# Substitutions in a minibinder against a Campylobacter phospholipase D-like protein

Target, a phospholipase D-like domain-containing protein from Campylobacter (possibly a single domain of it): MELDISEGKILEVGEHKDYFLYALKNAKECVCIHSPWVRTNVLEGYQKELESTMARGVKVCIKYGLKPRNKLDKAPIDEESRVLFTRWSGKYPKHFISKTDNSHEKILICDSEFMIVGSFNWLSFAGVQKENEELRKESSSIVRNKDSIQKQREMFN

Starting binder, 90 residues: EDEEDEGLTPEERKEKREKRKEELRLEVLQESAKNIRKFMEEHSNASSESSKQEKSILRNPLEQLASEAEIVGPLPDVADTIRKGREFLQ

The site comprised helical target residues from Glu79 to Lys91, loop residues Pro93 and Lys94, and a strand carrying Phe96 to Ser98. The binder's first helix lay along the helical part, while its second reached the loop and strand. Every structure and binding effect here came from computation, and none was measured.

A script chose the substitutions. Each candidate was built on the best design so far, the incumbent, and compared with it. Substituted positions always belong to the binder.

## Candidate 1: p.Arg25Pro

Arg25, in the first helix, rested against the target's Glu79 and formed a salt bridge with it. I flagged p.Arg25Pro as probably binding far more loosely than the incumbent, and it was dropped.

The variant could not be placed reliably on the target. Proline removes the positive charge and lacks the backbone NH needed for helical hydrogen bonding, so both the salt bridge and the helix may have suffered.

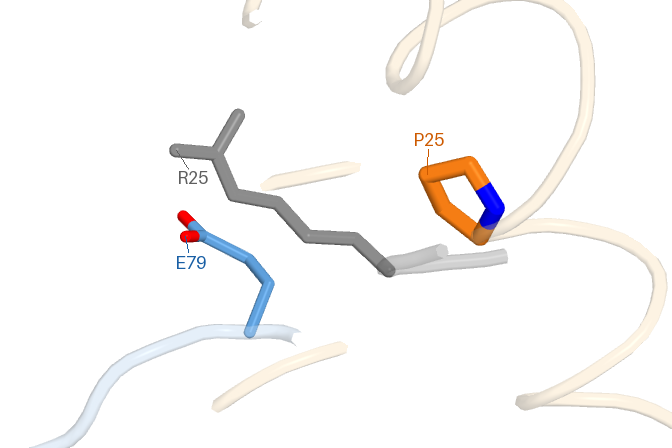
The p.Arg25Pro variant laid onto the earlier pose near target Glu79, with the old side chain gray, the new one orange and target residues blue. Here and below, any dashes link polar atoms that lie close in one sampled model; a bond that most other predictions lack is treated as absent in the text.

## Candidate 2: p.Leu24Phe and p.Glu42Lys

Both positions lay in the first helix. Leu24 touched the target's Glu79, Glu80 and Val83, while Glu42 had no lasting contact. I judged the pair a heavy loss for predicted binding and set it aside.

No dependable pose emerged. Either the bulkier ring or the charge reversal could have contributed, and this candidate could not separate them.

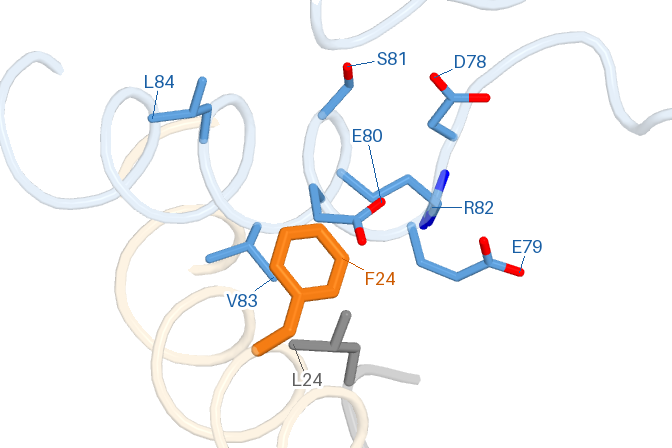
The p.Leu24Phe substitution laid onto the earlier pose, beside target residues Asp78 to Leu84.

## Candidate 3: p.Arg25Ser, p.Val28Thr, p.Glu31Arg and p.Glu68Ile

In the first helix, Arg25 paired with target Glu79, Val28 sat against Arg82 and Val83, and Glu31 met Thr86. Glu68, in the second helix, grazed target Arg82. The variant's predicted affinity seemed far lower than the incumbent's, and it went no further.

Its position on the target was uncertain. Removing a salt bridge while making a hydrophobic contact more polar was plausibly costly, but no single substitution could be blamed.

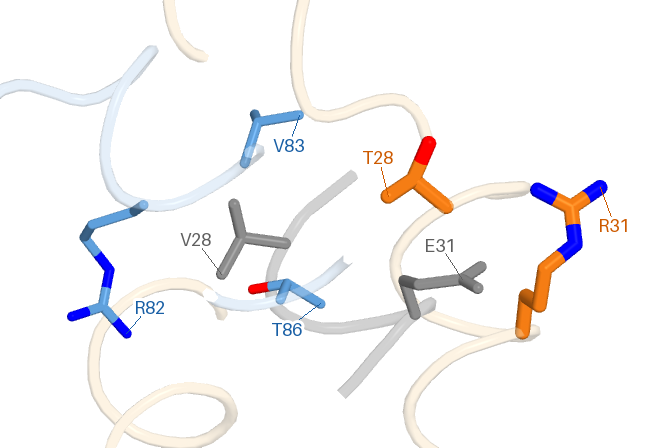
The p.Val28Thr and p.Glu31Arg substitutions laid onto the earlier pose, near target Arg82, Val83 and Thr86.

## Candidate 4: p.Val28Ala

Here Val28, the neighbor of target Arg82 and Val83, was changed alone. With the incumbent as the baseline, p.Val28Ala sharply lowered predicted affinity, so valine stayed.

No convincing complex formed. Alanine suits a helix well, so the likelier cause was the loss of valine's methyl groups, which had covered nonpolar target surface.

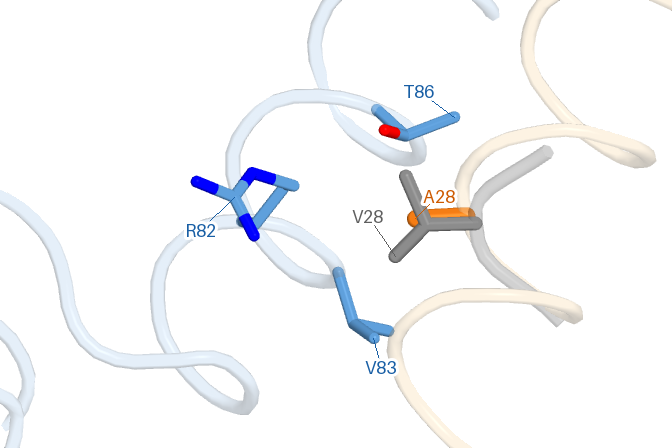
The p.Val28Ala substitution with target Arg82, Val83 and Thr86.

## Candidate 5: p.Ser51Leu

Ser51, in the second helix, made no consistent contact with the target. The p.Ser51Leu form was predicted to bind better than the incumbent and replaced it.

Leu51 also stayed clear of the target, but the pose shifted. Binder Lys21 gained contact and a salt bridge with target Glu80, Arg25 reached Val83, and Leu24 left the interface. Leucine favors helices more than serine does and may have acted through the binder's own structure.

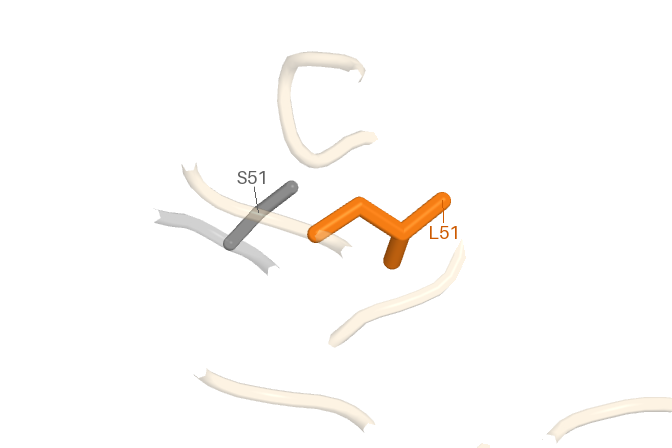
The p.Ser51Leu substitution, with the old binder laid onto the new pose and no target residue close enough to draw.

## Candidate 6: p.Pro61Asp

Pro61, in the second helix, lay against target Ser89 and Pro93. Basically, p.Pro61Asp left predicted binding about where it was, and the incumbent stood.

The binder adopted a different pose, in which Asp61 only brushed target Ser98. The proline's contacts thus seemed dispensable, although the new pose complicated the comparison.

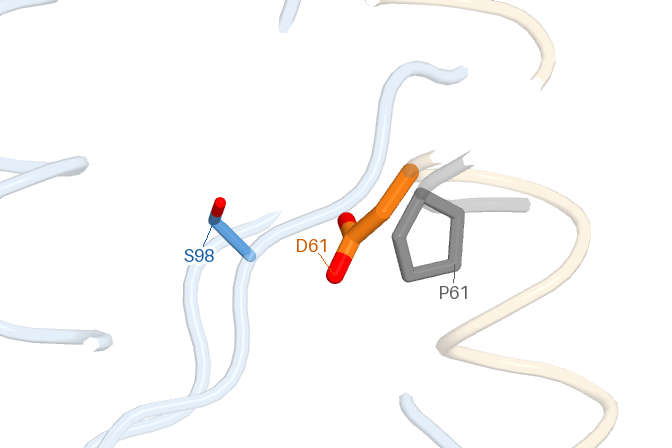
The p.Pro61Asp substitution near target Ser98, with the old binder laid onto the new pose.

## Candidate 7: p.Val28Ala and p.Glu31Arg

In the incumbent's pose, Val28 nestled among target Val83, Thr86 and Arg87, and Glu31 formed a salt bridge with Arg87. I flagged this pair as probably far looser than the incumbent and discarded it.

No trustworthy pose was found. Alanine at 28 had already been costly alone and might have sufficed. Arginine at 31 could have added repulsion from target Arg87, but its share was unknown.

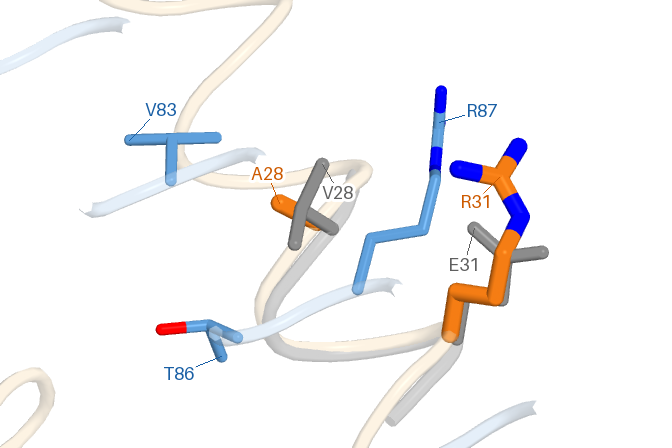
The p.Val28Ala and p.Glu31Arg variant laid onto the earlier pose, with target Val83, Thr86 and Arg87.

## Candidate 8: p.Val28Thr

This substitution exchanged a methyl group for a hydroxyl where Val28 met target Val83, Thr86 and Arg87. I called it a loss for predicted binding, and it was not kept.

Thr28 touched the same residues, but the salt bridge from binder Glu31 to target Arg87 disappeared. Threonine preserves valine's shape, which may explain why it cost less than alanine had. Its hydroxyl probably suited the nonpolar contact poorly.

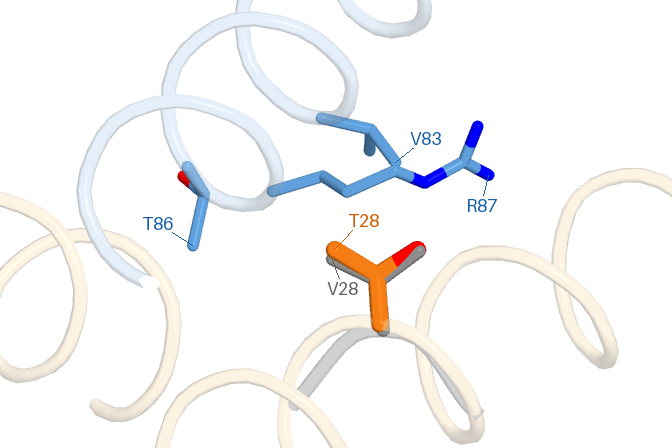
The p.Val28Thr substitution with target Val83, Thr86 and Arg87.

## Candidate 9: p.Ile71Lys

Ile71, in the second helix, had only a glancing contact with target Arg82. The p.Ile71Lys variant's affinity appeared higher in the prediction, and it became the incumbent.

Lys71 lay against Arg82, bringing like charges close together. Charge alone would argue against this arrangement. Contact along lysine's long hydrocarbon stem may have outweighed the repulsion, perhaps eased by the binder's nearby Glu68.

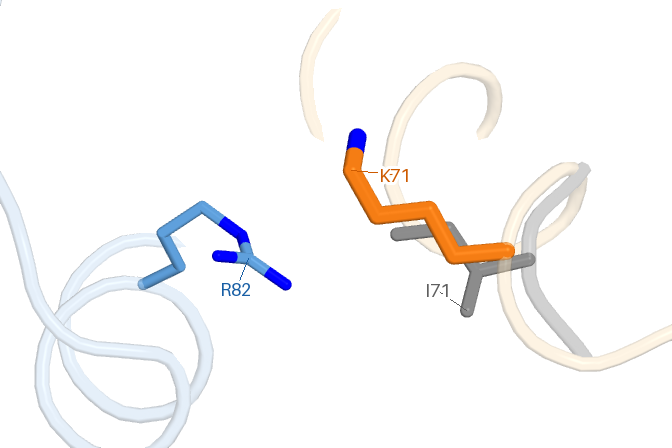
The p.Ile71Lys substitution beside target Arg82.

## Candidate 10: p.Glu68Tyr

Glu68, in the second helix, leaned on target Arg82 and formed a salt bridge with it. Relative to the incumbent, p.Glu68Tyr greatly reduced predicted affinity and was rejected.

The binder no longer had a well-defined placement. Tyrosine is bulkier and uncharged, so it probably left target Arg82 and binder Lys71 without a shared negative partner.

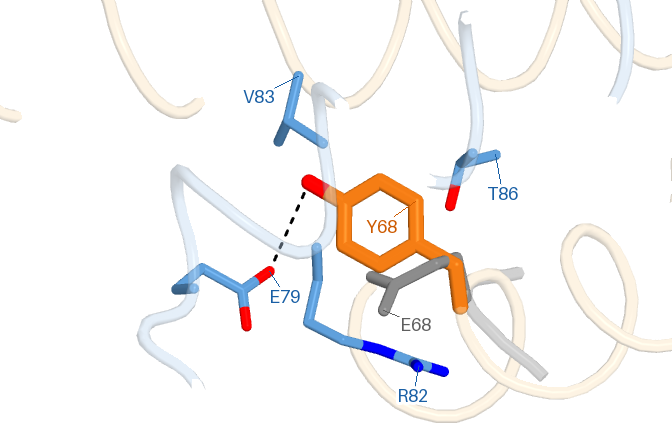
The p.Glu68Tyr substitution with target Glu79, Arg82, Val83 and Thr86.

## Candidate 11: p.Arg25Leu, p.Asn35Leu, p.Ile57Leu and p.Glu68Asn

Arg25 formed a salt bridge with target Glu79, touched Val83 and sat near the like charge of Arg82, which paired with binder Glu68. Asn35, in the first helix, covered target Gly90, and Ile57, in the second, met Pro93 and Lys94. This form was predicted to bind far worse than the incumbent and was abandoned.

No reliable pose remained. Losing the charges at 25 and 68 was a plausible cause, leaving the effects at 35 and 57 unresolved.

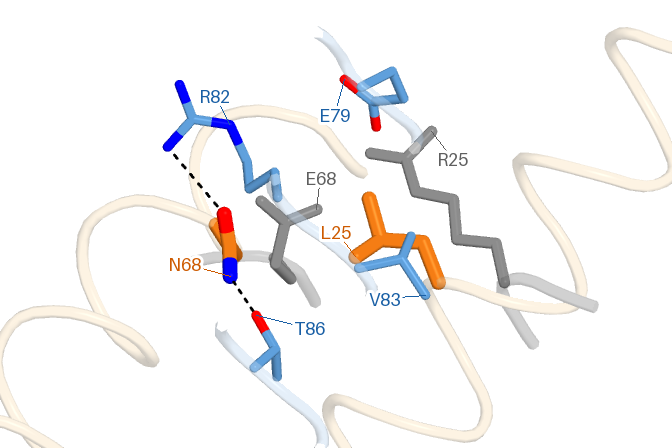
The p.Arg25Leu and p.Glu68Asn substitutions with target Glu79, Arg82, Val83 and Thr86.

## Candidate 12: p.Leu65Gly

Leu65, in the second helix, only skimmed target Thr86. In essence, p.Leu65Gly pushed predicted binding steeply downward, and the incumbent was retained.

The variant could not be positioned with confidence. So light a contact hardly explained this. More likely, flexible glycine destabilized the helix that presented Glu68 and Lys71.

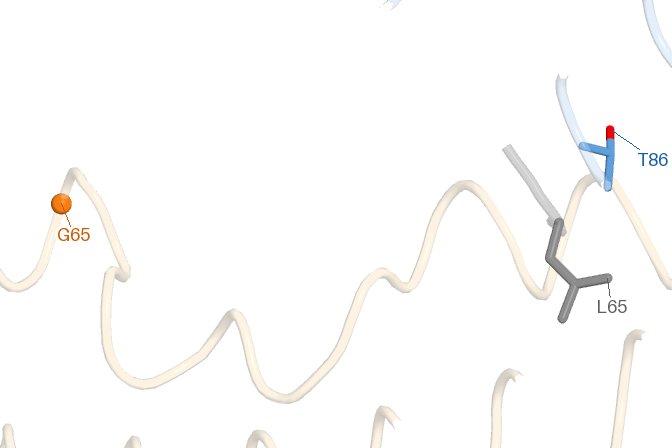
The p.Leu65Gly variant laid onto the earlier pose, near target Thr86.

## Candidate 13: p.Arg25Trp, p.Ser32Ala, p.Glu54Asp and p.Glu68Pro

Arg25 and Glu68 held their salt bridges to target Glu79 and Arg82, respectively. Ser32, in the first helix, grazed target Thr86 and Gly90, while Glu54, in the second, grazed Lys94. I flagged the set as probably much looser than the incumbent, and it was dropped.

Trp25 hydrogen-bonded to target Glu79 and spread across Arg82, Val83 and Thr86, while binder Phe39 reached Pro93. Ala32 kept its light contacts, Asp54 had none, and Pro68 only brushed Arg82 and Thr86. The salt bridges at 25 and 68 were gone, as were Lys21's bridge to target Glu80 and Lys71's contact with Arg82. The added aromatic contact apparently could not offset those losses, and proline may also have distorted the helix.

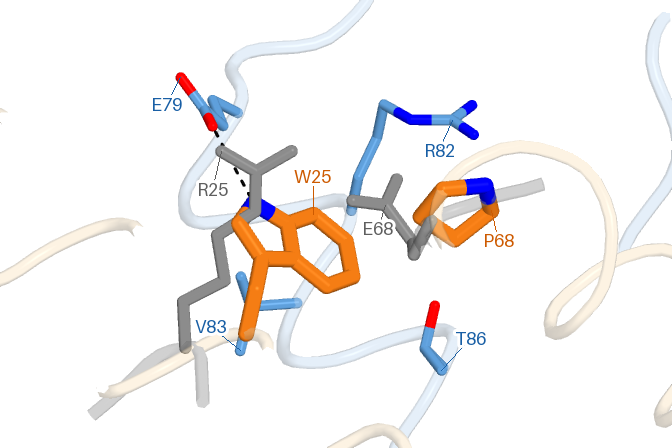
The p.Arg25Trp and p.Glu68Pro substitutions with target Glu79, Arg82, Val83 and Thr86.

## Candidate 14: p.Leu24Phe and p.Asn60Gln

Neither Leu24, in the first helix, nor Asn60, in the second, made steady contact with the target in the incumbent. I called the pair a win for predicted binding, and both were carried forward.

Phe24 settled against target Val83 and Arg87. Gln60 touched Ser89 and Ile97 and hydrogen-bonded to the backbone of Phe96 and Ser98. Binder Glu27 gained a salt bridge with target Arg87, while Gln64 gave up packing against Ser89 and gained hydrogen bonds to it and the Thr86 backbone.

Both larger side chains seemed to span gaps, though neither could be credited alone. Phe24 had also appeared in candidate 2, so that loss may have reflected p.Glu42Lys or the earlier pose.

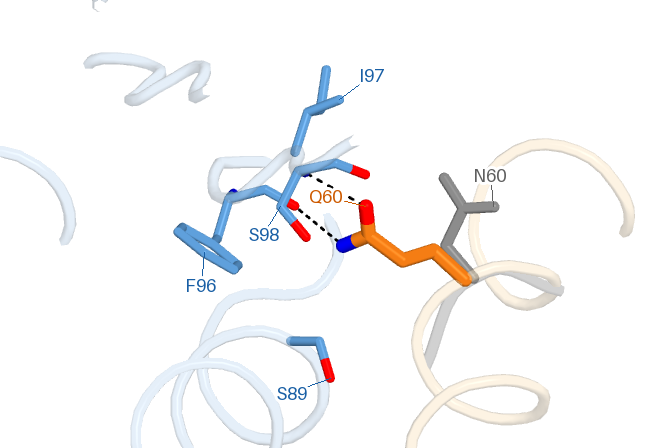
The p.Asn60Gln substitution with target Ser89, Phe96, Ile97 and Ser98.

## Candidate 15: p.Ser50Gly, p.Glu54Ala, p.Gln64Leu and p.Leu65Ala

All four positions belonged to the second helix. Ser50 and Glu54 had no persistent target contact, and Leu65 skimmed Thr86. Gln64 lay against target Thr86 and hydrogen-bonded to its backbone, Ser89 and Ser98. The variant's computed affinity seemed higher than the incumbent's, and it took over.

Leu64 kept the Thr86 contact without the hydrogen bonds, Ala65 still brushed Thr86, and Gly50 and Ala54 stayed clear. Binder Gln60 lost touch with target Ile97, and Glu18 approached the like charge of Glu79.

These contacts did not readily explain the gain. Leucine may have been cheaper to bury than glutamine, but that was not isolated. Tolerance of alanine at 65 suggested that glycine had hurt mainly through the helix.

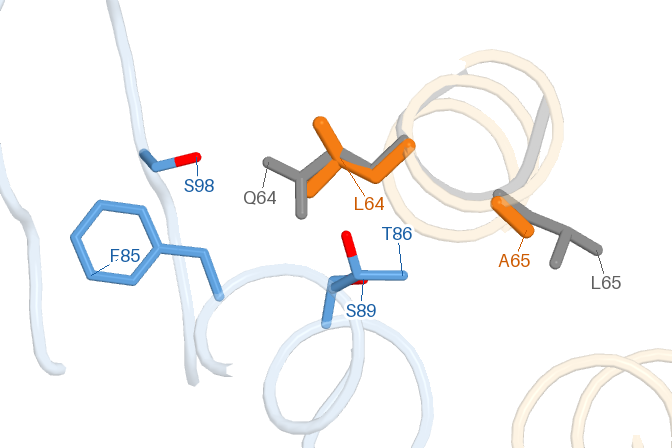
The p.Gln64Leu and p.Leu65Ala substitutions with target Phe85, Thr86, Ser89 and Ser98.

## Candidate 16: p.Val28Ala, p.Glu31Tyr, p.Pro61Val and p.Glu68Met

Val28 sat among target Val83, Thr86 and Arg87, and Pro61 touched Ser89. Glu31 paired with target Arg87, while Glu68 paired with Arg82 and touched Thr86. Taking the incumbent as the baseline, the set lowered predicted affinity drastically and was discarded.

No credible pose survived. Shrinking Val28 and removing the charge at 68 each echoed an earlier loss, while the contributions of positions 31 and 61 remained unknown.

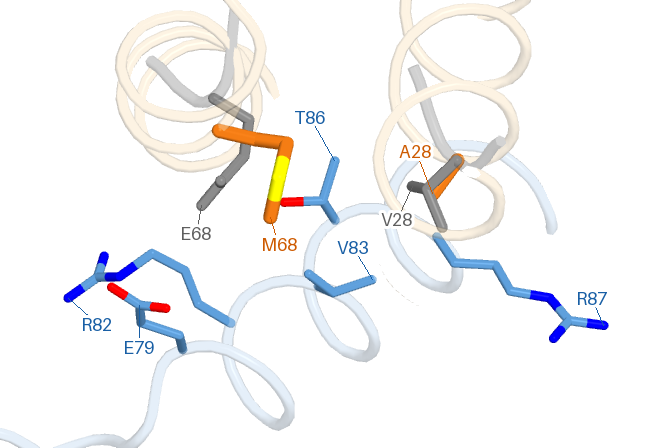
The p.Glu68Met and p.Val28Ala substitutions with target Glu79, Arg82, Val83, Thr86 and Arg87.

## The final design

Candidate 15 was the best overall, with a confidently modelled interface and far better predicted binding than the start. It carried p.Leu24Phe, p.Ser50Gly, p.Ser51Leu, p.Glu54Ala, p.Asn60Gln, p.Gln64Leu, p.Leu65Ala and p.Ile71Lys.

Final sequence: EDEEDEGLTPEERKEKREKRKEEFRLEVLQESAKNIRKFMEEHSNASSEGLKQAKSILRQPLELAASEAEKVGPLPDVADTIRKGREFLQ

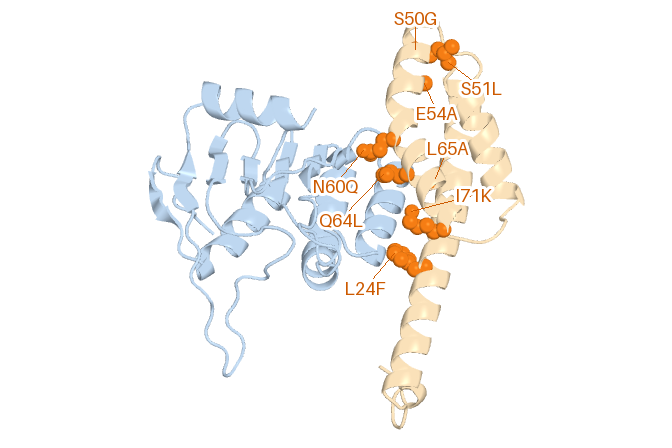
The whole final complex, with the target pale blue, the binder pale orange and side chains that differ from the start shown as orange spheres.

## What the predictions favored for this target

The predictions favored a nonpolar center on the target's Val83 and Thr86. Binder position 28 did best with valine, rather than something smaller or more polar. Phe24, finally against target Val83 and Leu84, and Leu64, against Thr86, extended this patch, although both arrived with other substitutions.

Around it, the favored designs paired opposite charges: binder Lys21 with target Glu80, Arg25 with Glu79, Glu27 and Glu31 with Arg87, and Glu68 with Arg82. Lysine at 71 was preferred to isoleucine despite facing Arg82. At the far end, binder Gln60 hydrogen-bonded to the target's strand, Ile57 covered Pro93 and Lys94, and Asn35 covered Gly90.

The predictions argued against removing the charges at 25 and 68, trimming Val28, and placing proline at 25 or glycine at 65. They also favored leucine over serine at 51, a position that shaped the modelled pose without touching the target.